Biochemist: How does a small protein grip a patch where exposed valines lie among acidic side chains? It has to cover the greasy surface without stranding charges away from water. The target is a CBS domain protein from Methylophaga: MMNVKEIMNTEVKAISPSTLVREAAQIMRDQDIGFLLIADENTLVGTITDRDIVTRGVSQVNDLSEISVDEVMTVKVLACHEENTIEEVATLMNEEQVQRMPVFNDENNLVGVVSIGDMAQHLNSVQVGQALKGIKEGVHTTH

The starting design is a 65-residue minibinder: SNQERALRKFAKHFLKKFGKKDTKERIEKVAKRLKEQAVKNGEPGGYPNYEFFVEVVEEIIKEEQ

Folding the sequences together gives this model.
Amino acid sequence: MMNVKEIMNTEVKAISPSTLVREAAQIMRDQDIGFLLIADENTLVGTITDRDIVTRGVSQVNDLSEISVDEVMTVKVLACHEENTIEEVATLMNEEQVQRMPVFNDENNLVGVVSIGDMAQHLNSVQVGQALKGIKEGVHTTH
Amino acid sequence: SNQERALRKFAKHFLKKFGKKDTKERIEKVAKRLKEQAVKNGEPGGYPNYEFFVEVVEEIIKEEQ
Repeated sequence: MMNVKEIMNTEVKAISPSTLVREAAQIMRDQDIGFLLIADENTLVGTITDRDIVTRGVSQVNDLSEISVDEVMTVKVLACHEENTIEEVATLMNEEQVQRMPVFNDENNLVGVVSIGDMAQHLNSVQVGQALKGIKEGVHTTH
Repeated sequence: SNQERALRKFAKHFLKKFGKKDTKERIEKVAKRLKEQAVKNGEPGGYPNYEFFVEVVEEIIKEEQ
């Protein structure tokens, strides 16, 4: 049995809810990622994707220069524990229709992020198929 | 839970952003309202946005009057 902490990405960076959308987009561009965690004083409060910026920012606001991520972010914290097995996390991803999940420890500290791709090479084909089935049925690939 | 903590922290953040006192009673009411109306990832109207948060805060303040 493999725990998520064995494969998770530990280089986790969160931005403040007061971060400007422009700055978040620059981070996404510079790091070639479509997803950022949002934390306020060590408390994870939500997430933001490049899709959120387009659908809630660009499409809705005439001037993005003064808009902060708190106006476009998603306030939904789905998380798993570092001692969860990858099978347990895959099941949760299927149920919640997400491809990535923050990882917490017993002290409620954010210690990593895991994706279905990180887990795929360690799961059998049935387990991967079940996780992907939930994601496909969700129609959208948002975090 | 982590989601409940996140909702309370975010409720406090928005109360302060709109210049409202972030009393424990207001924080809990806003957080409870947001929890009751939690929505799907990424769909329009599916997750709280600026206008929704404004409406929730205004409703809570109005109820106090």

Structural biologist: All the structures and binding changes here are computed, not measured.

Biochemist: So if I introduce F10->H/F53->K into the binder, does binding go down?

Structural biologist: Yes, predicted binding drops. Both phenylalanines touch the target's V75, and F10 also meets its D70 and M73. The variant has no reliable pose, but polar replacements probably cover that greasy surface poorly.

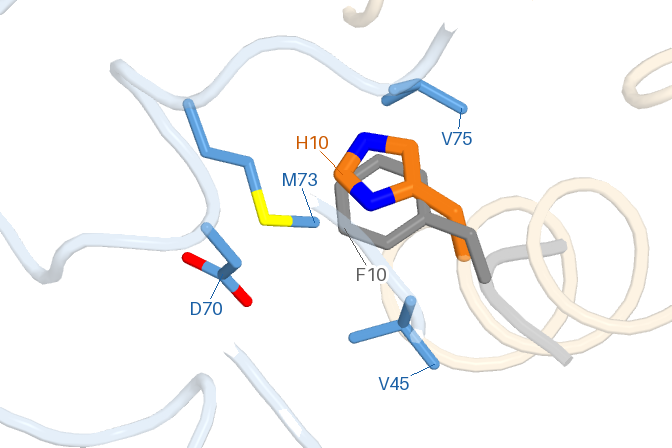
F10->H is shown near target V45, D70, M73 and V75, with the old side chain gray, the new one orange and target residues blue. Throughout, dashed lines are the polar contacts of just the one model drawn; some don't hold up in repeat predictions, and the text doesn't count them.

Biochemist: Would A6->V/F10->W/G42->M bind less well than the start?

Structural biologist: Yes, less well in the prediction, with no dependable placement. In helix 1, A6 fits against target V45 and V77, so enlarging it and F10 may crowd the interface. The binder's loop residue G42 has no steady contact to lose.

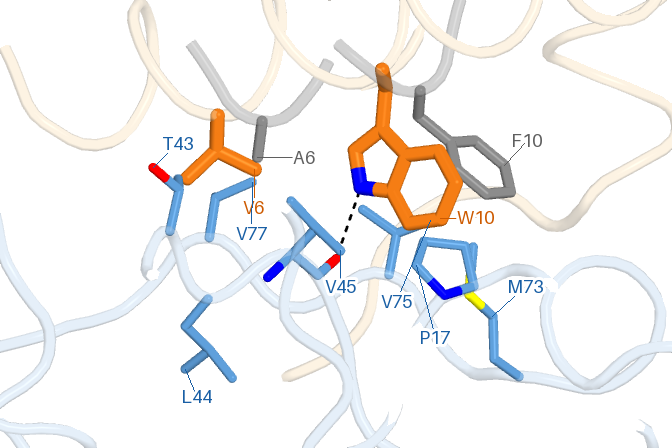
F10->W and A6->V are shown with target residues including V45, M73, V75 and V77.

Biochemist: Would N2->L/V54->K/I61->E strengthen the grip?

Structural biologist: Yes, it greatly strengthens predicted binding, and this becomes the best design so far. N2 only grazes target V77, A79 and F104, whereas leucine settles against V77, F104 and N108, plausibly a better hydrophobic match. Binder F14 loses contact with target D70. Positions 54 and 61 in helix 3 make no steady contact, though they may share the credit.

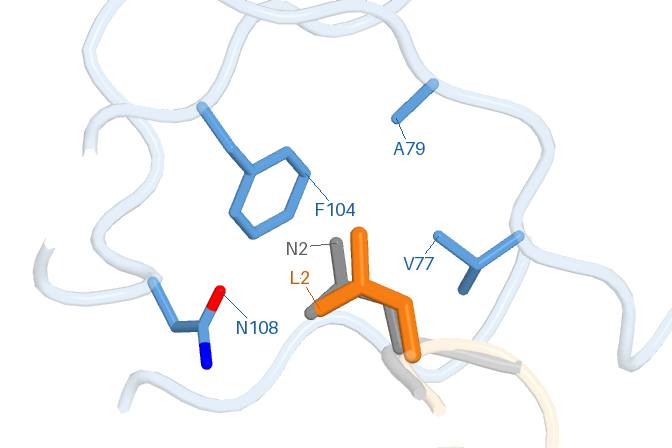
N2->L is shown with target V77, A79, F104 and N108.

Biochemist: What happens to affinity when F18->M/L34->A is added?

Structural biologist: Predicted affinity rises, and both substitutions carry forward. Neither position, in helices 1 and 2, steadily touches the target before or after, and binder Q3 stops resting on target K76. The contacts don't explain this gain.

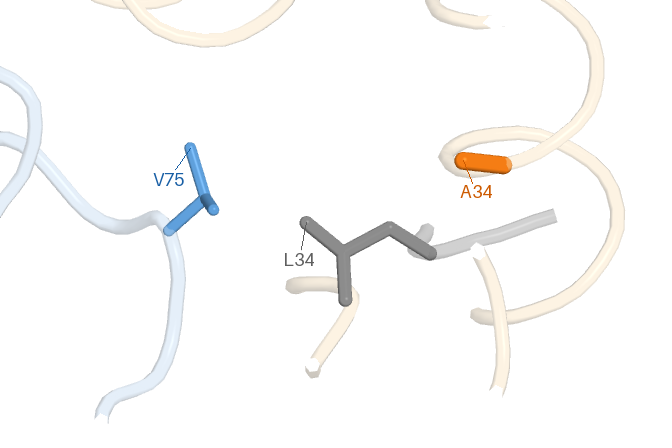
L34->A is shown with target V75.

Biochemist: How does Y47->E/Y50->M compare with the best design so far?

Structural biologist: It is predicted to fall far short. The binder's loop residue Y47 lies against target K76, and Y50 in helix 3 against target D70 and E71. Losing both rings may remove broad supporting surfaces, although the new contacts are uncertain.

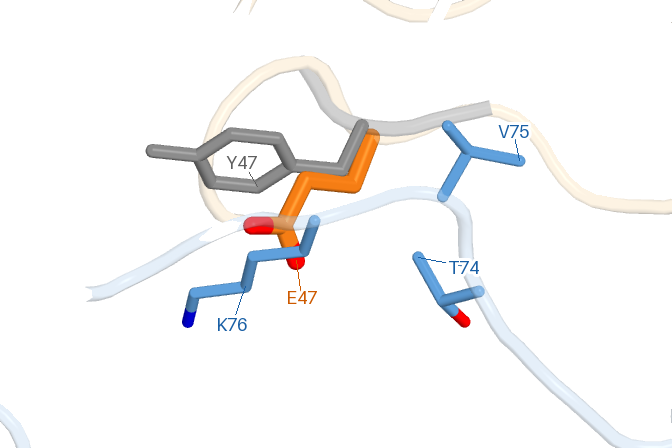
Y47->E is laid onto the earlier design's pose beside target T74, V75 and K76.

Biochemist: If I introduce F10->W/K17->Y, does binding go down?

Structural biologist: Yes, modelled binding drops steeply, leaving no trustworthy pose. K17 in helix 1 forms salt bridges with target D70 and E71 and a hydrogen bond with S68. Tyrosine lacks the charge for those bridges, and tryptophan may be too large for F10's place.

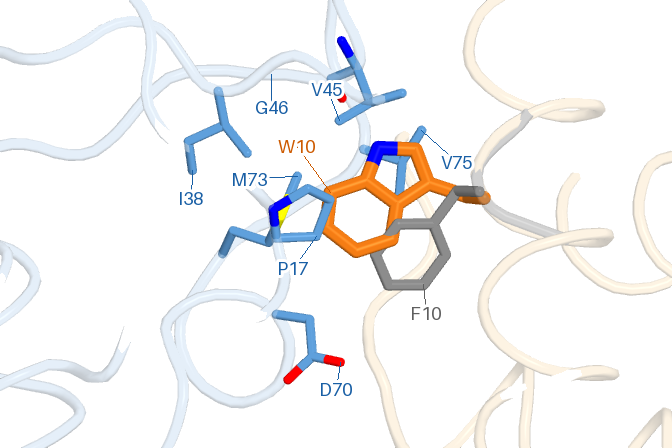
F10->W is laid onto the earlier design's pose near target V45, D70, M73 and V75.

Biochemist: Would K9->E/F53->L bind less well?

Structural biologist: Yes, it is expected to bind far less well. K9 in helix 1 pairs with target E41; glutamate loses that bridge and sits near target D40, where repulsion is likely. In helix 3, leucine loses F53's contact with target V75. The binder's loop also changes partners: Y47 moves from target K76 to R56, and a backbone hydrogen bond from G45 to target K76 replaces the one from P48 to target V75.

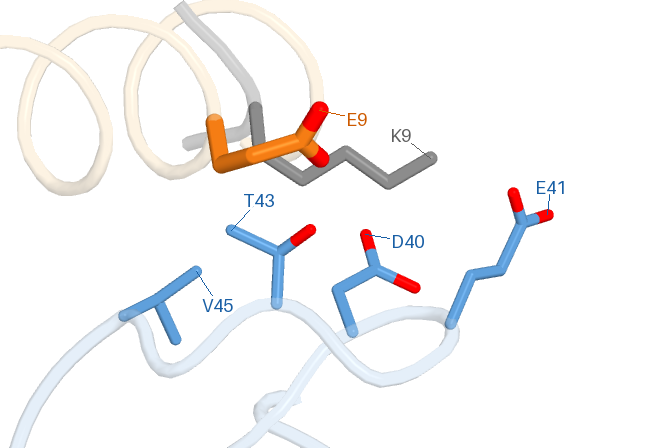
K9->E is shown with target D40, E41, T43 and V45.

Biochemist: Would A6->V/Y47->Q tighten the grip?

Structural biologist: No, the predicted grip is much weaker, and the pose is unresolved. Branched valine may not fit where alanine meets target V45 and V77, while glutamine offers no ring to target K76.

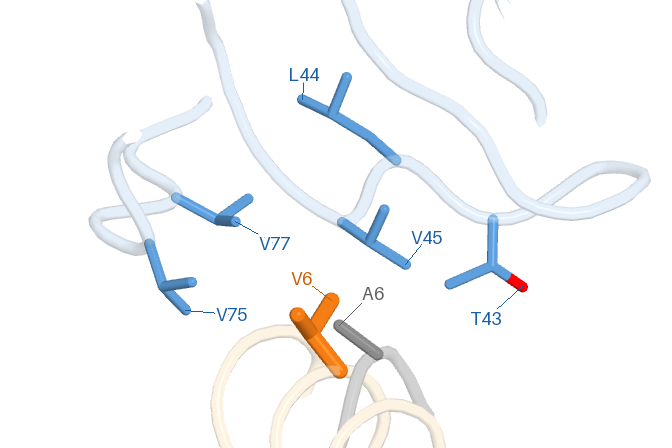
A6->V is shown with target T43, L44, V45, V75 and V77.

Biochemist: What happens to affinity with K9->N/F53->Y?

Structural biologist: Computed affinity falls sharply. Asparagine still touches target T43 and V45 but loses D40 and the salt bridge to E41. The new tyrosine keeps contact with target V75, and binder Y47 gains target T74. The missing charge is a plausible cause, though the added hydroxyl could also cost something.

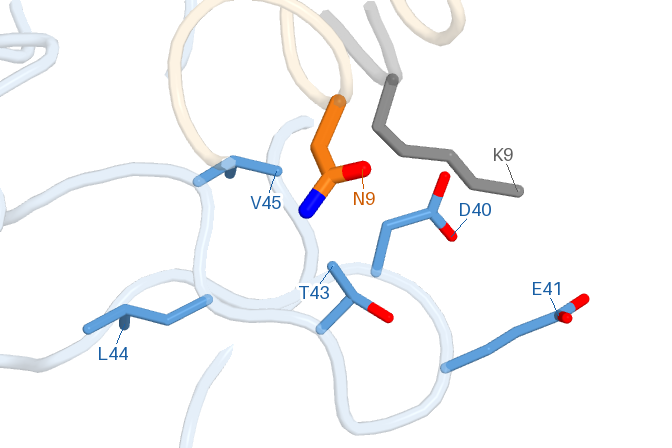
K9->N is shown with target D40, E41, T43, L44 and V45.

Biochemist: How does A6->T/Y47->F compare?

Structural biologist: It falls far below the best design so far in predicted affinity, with no clear pose. Threonine brings a branch and a hydroxyl to alanine's spot beside the target's valines, while phenylalanine removes the hydroxyl from the ring on target K76. Either could be responsible.

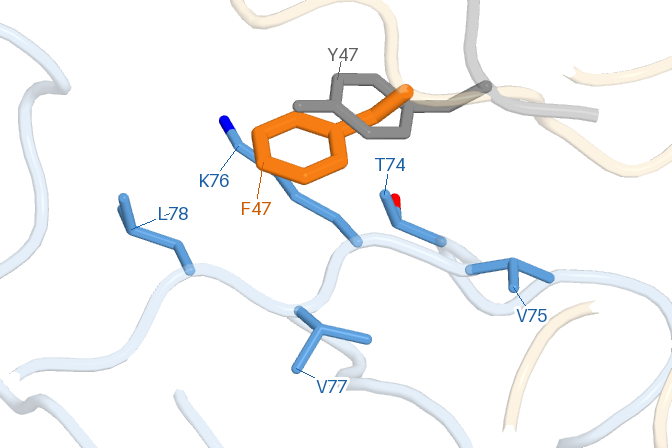
Y47->F is shown with target T74, V75, K76, V77 and L78.

Biochemist: If I introduce Q3->W/P48->F/Y50->F, does binding go down?

Structural biologist: Yes, predicted binding drops heavily, and the variant cannot be reliably placed. Q3 in helix 1 hydrogen-bonds to the backbone of target V75 and V77. Its amide can both donate and accept, which tryptophan's ring cannot reproduce. Replacing P48 may also loosen the loop that bonds to target V75, and Y50 loses its hydroxyl near the target's acids.

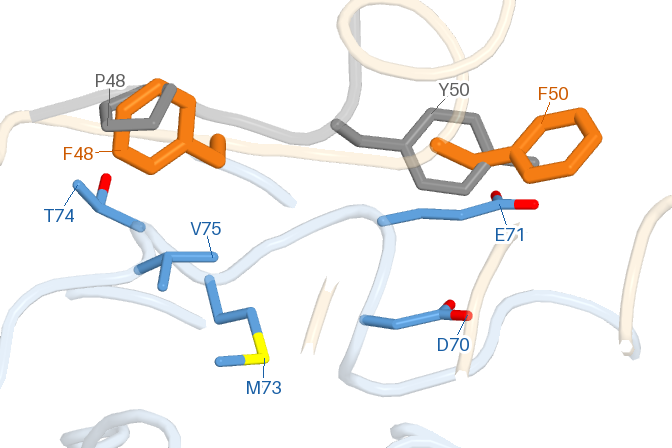
P48->F and Y50->F are laid onto the earlier design's pose beside target D70, E71, M73, T74 and V75.

Biochemist: Would L2->E/F10->V bind less well?

Structural biologist: Yes, far less well by prediction. Glutamate only brushes target F104 and N108, which leucine covers. Valine keeps target V75 and gains V45 but no longer reaches D70 or M73. Although binder F14 regains target D70, binder Q3, A6 and L7 each lose a contact, suggesting that helix 1 is less well seated.

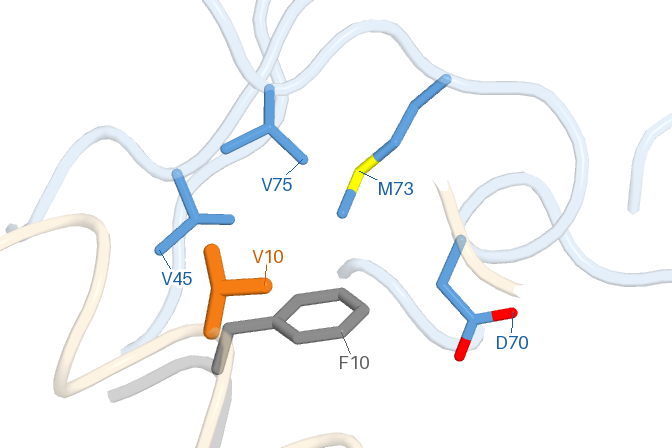
F10->V is shown with target V45, D70, M73 and V75.

Biochemist: Would Q3->Y/Y47->E strengthen the grip?

Structural biologist: No, it greatly weakens the modelled grip. Glutamate does form a salt bridge with target K76, and binder L2 picks up target V77. But the new tyrosine merely leans on target V75, without glutamine's hydrogen bonds to the backbone. The new charge pair apparently cannot make up for what is lost.

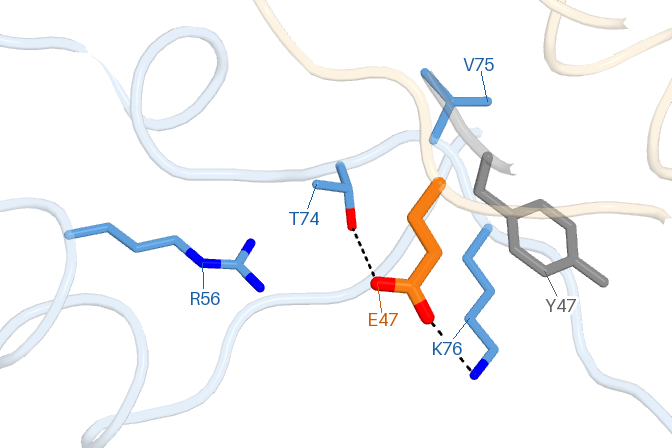
Y47->E is shown with target R56, T74, V75 and K76.

Biochemist: What happens to affinity with H13->M/K17->R/F53->I?

Structural biologist: Predicted affinity falls a long way, with no convincing pose. H13 in helix 1 touches target P17 and hydrogen-bonds to D70, a bond methionine cannot supply. Arginine keeps K17's charge but changes its shape, and isoleucine removes the ring on target V75, so the cause is ambiguous.

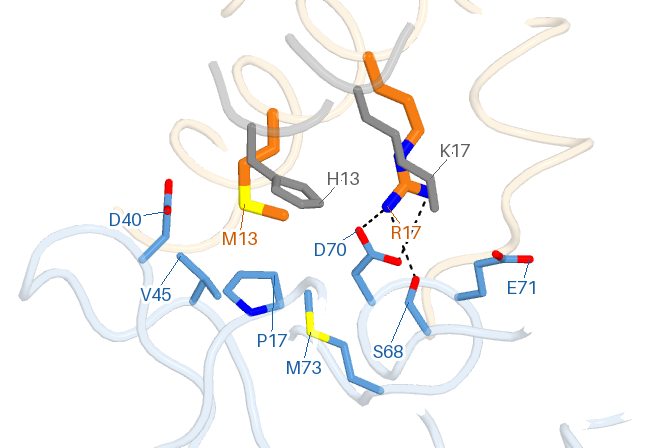
H13->M and K17->R are shown with target residues including P17, S68, D70 and E71.

Biochemist: How does Q3->W/P48->F compare with the best design so far?

Structural biologist: It trails far behind in predicted binding, again without a settled pose. Binder Y50 is intact here, so this pair is damaging enough, probably by disturbing hydrogen bonds to the target's backbone.

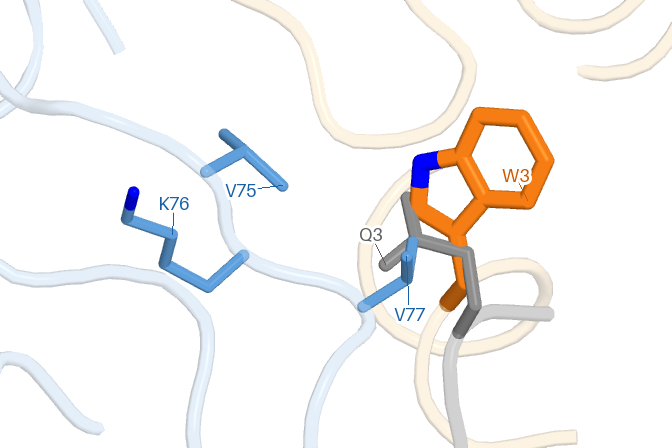
Q3->W is shown with target V75, K76 and V77.

Biochemist: If I introduce A6->I/K9->Y, does binding go down?

Structural biologist: Yes, computed binding drops markedly, and the new contacts are unclear. Isoleucine may crowd target V45 and V77, while tyrosine cannot replace lysine's salt bridge to target E41.

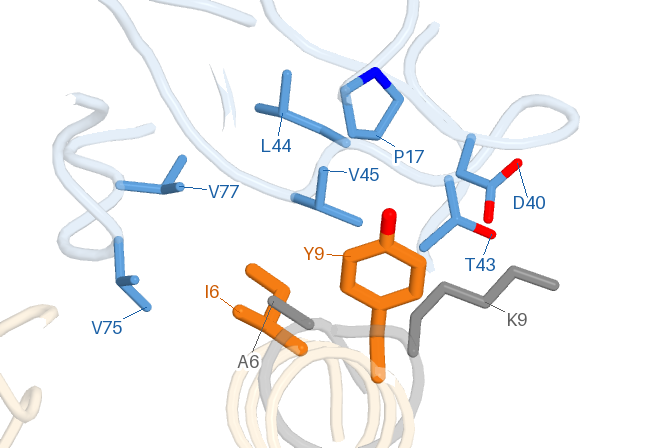
K9->Y and A6->I are shown with target residues including D40, T43, V45 and V77.

Biochemist: Would H13->R/N49->W bind less well?

Structural biologist: No, it is predicted to bind better, and both substitutions stay. Arginine keeps contact with target P17 and replaces the hydrogen bond to D70 with a salt bridge. In the binder's loop, N49 only skims target M73 and T74, whereas tryptophan lies against target R56, possibly through attraction between ring and cation. Binder L2 and Q3 gain packing on target V77 and K76 respectively, while binder K17 loses its packing on target D70 but keeps the bridge. Either substitution may supply the gain.

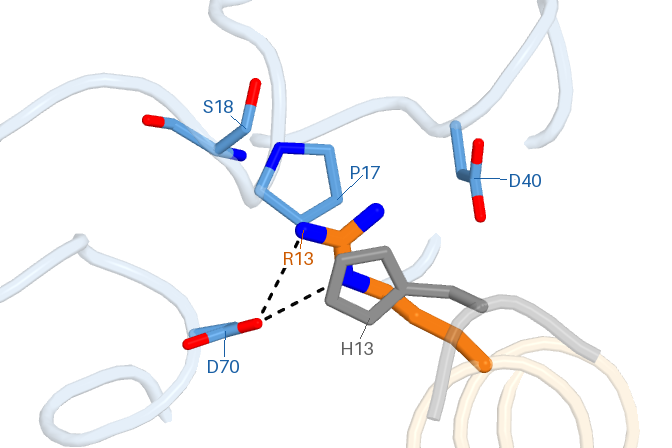
H13->R is shown with target P17, S18, D40 and D70.

Biochemist: Which design ranks best overall?

Structural biologist: That one, which combines N2->L/H13->R/F18->M/L34->A/N49->W/V54->K/I61->E. Its interface is confidently modelled, and it is predicted to bind far better than the start: SLQERALRKFAKRFLKKMGKKDTKERIEKVAKRAKEQAVKNGEPGGYPWYEFFKEVVEEIEKEEQ

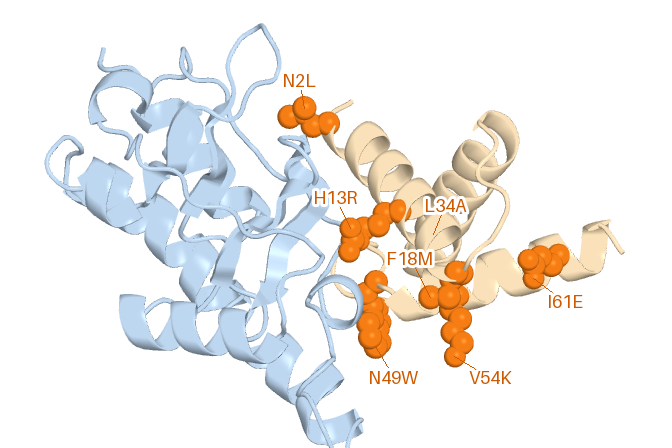
The final complex shows the target in pale blue and the binder in pale orange, with side chains that differ from the start as orange spheres.

Biochemist: So what does this target want from a binder?

Structural biologist: The predictions favor a helix with a nonpolar face and positive edges. Binder L2 covers target V77 and F104, a small A6 fits against target V45, and binder L7, F10 and F53 gather around target V75. Binder K9, R13 and K17 pair with the target's E41, D70 and E71, while Q3's amide and P48's backbone hydrogen-bond to the target's backbone. The binder's aromatic Y47, W49 and Y50 rest on target K76, R56 and E71 respectively, and binder E43 also pairs with that arginine.

Because the substitutions come in groups, rules for single positions are inferences. Still, the predictions argue against enlarging the binder's A6, removing K9's positive charge, putting an aromatic in place of Q3, or replacing F10, Y47 or F53, even with similar rings.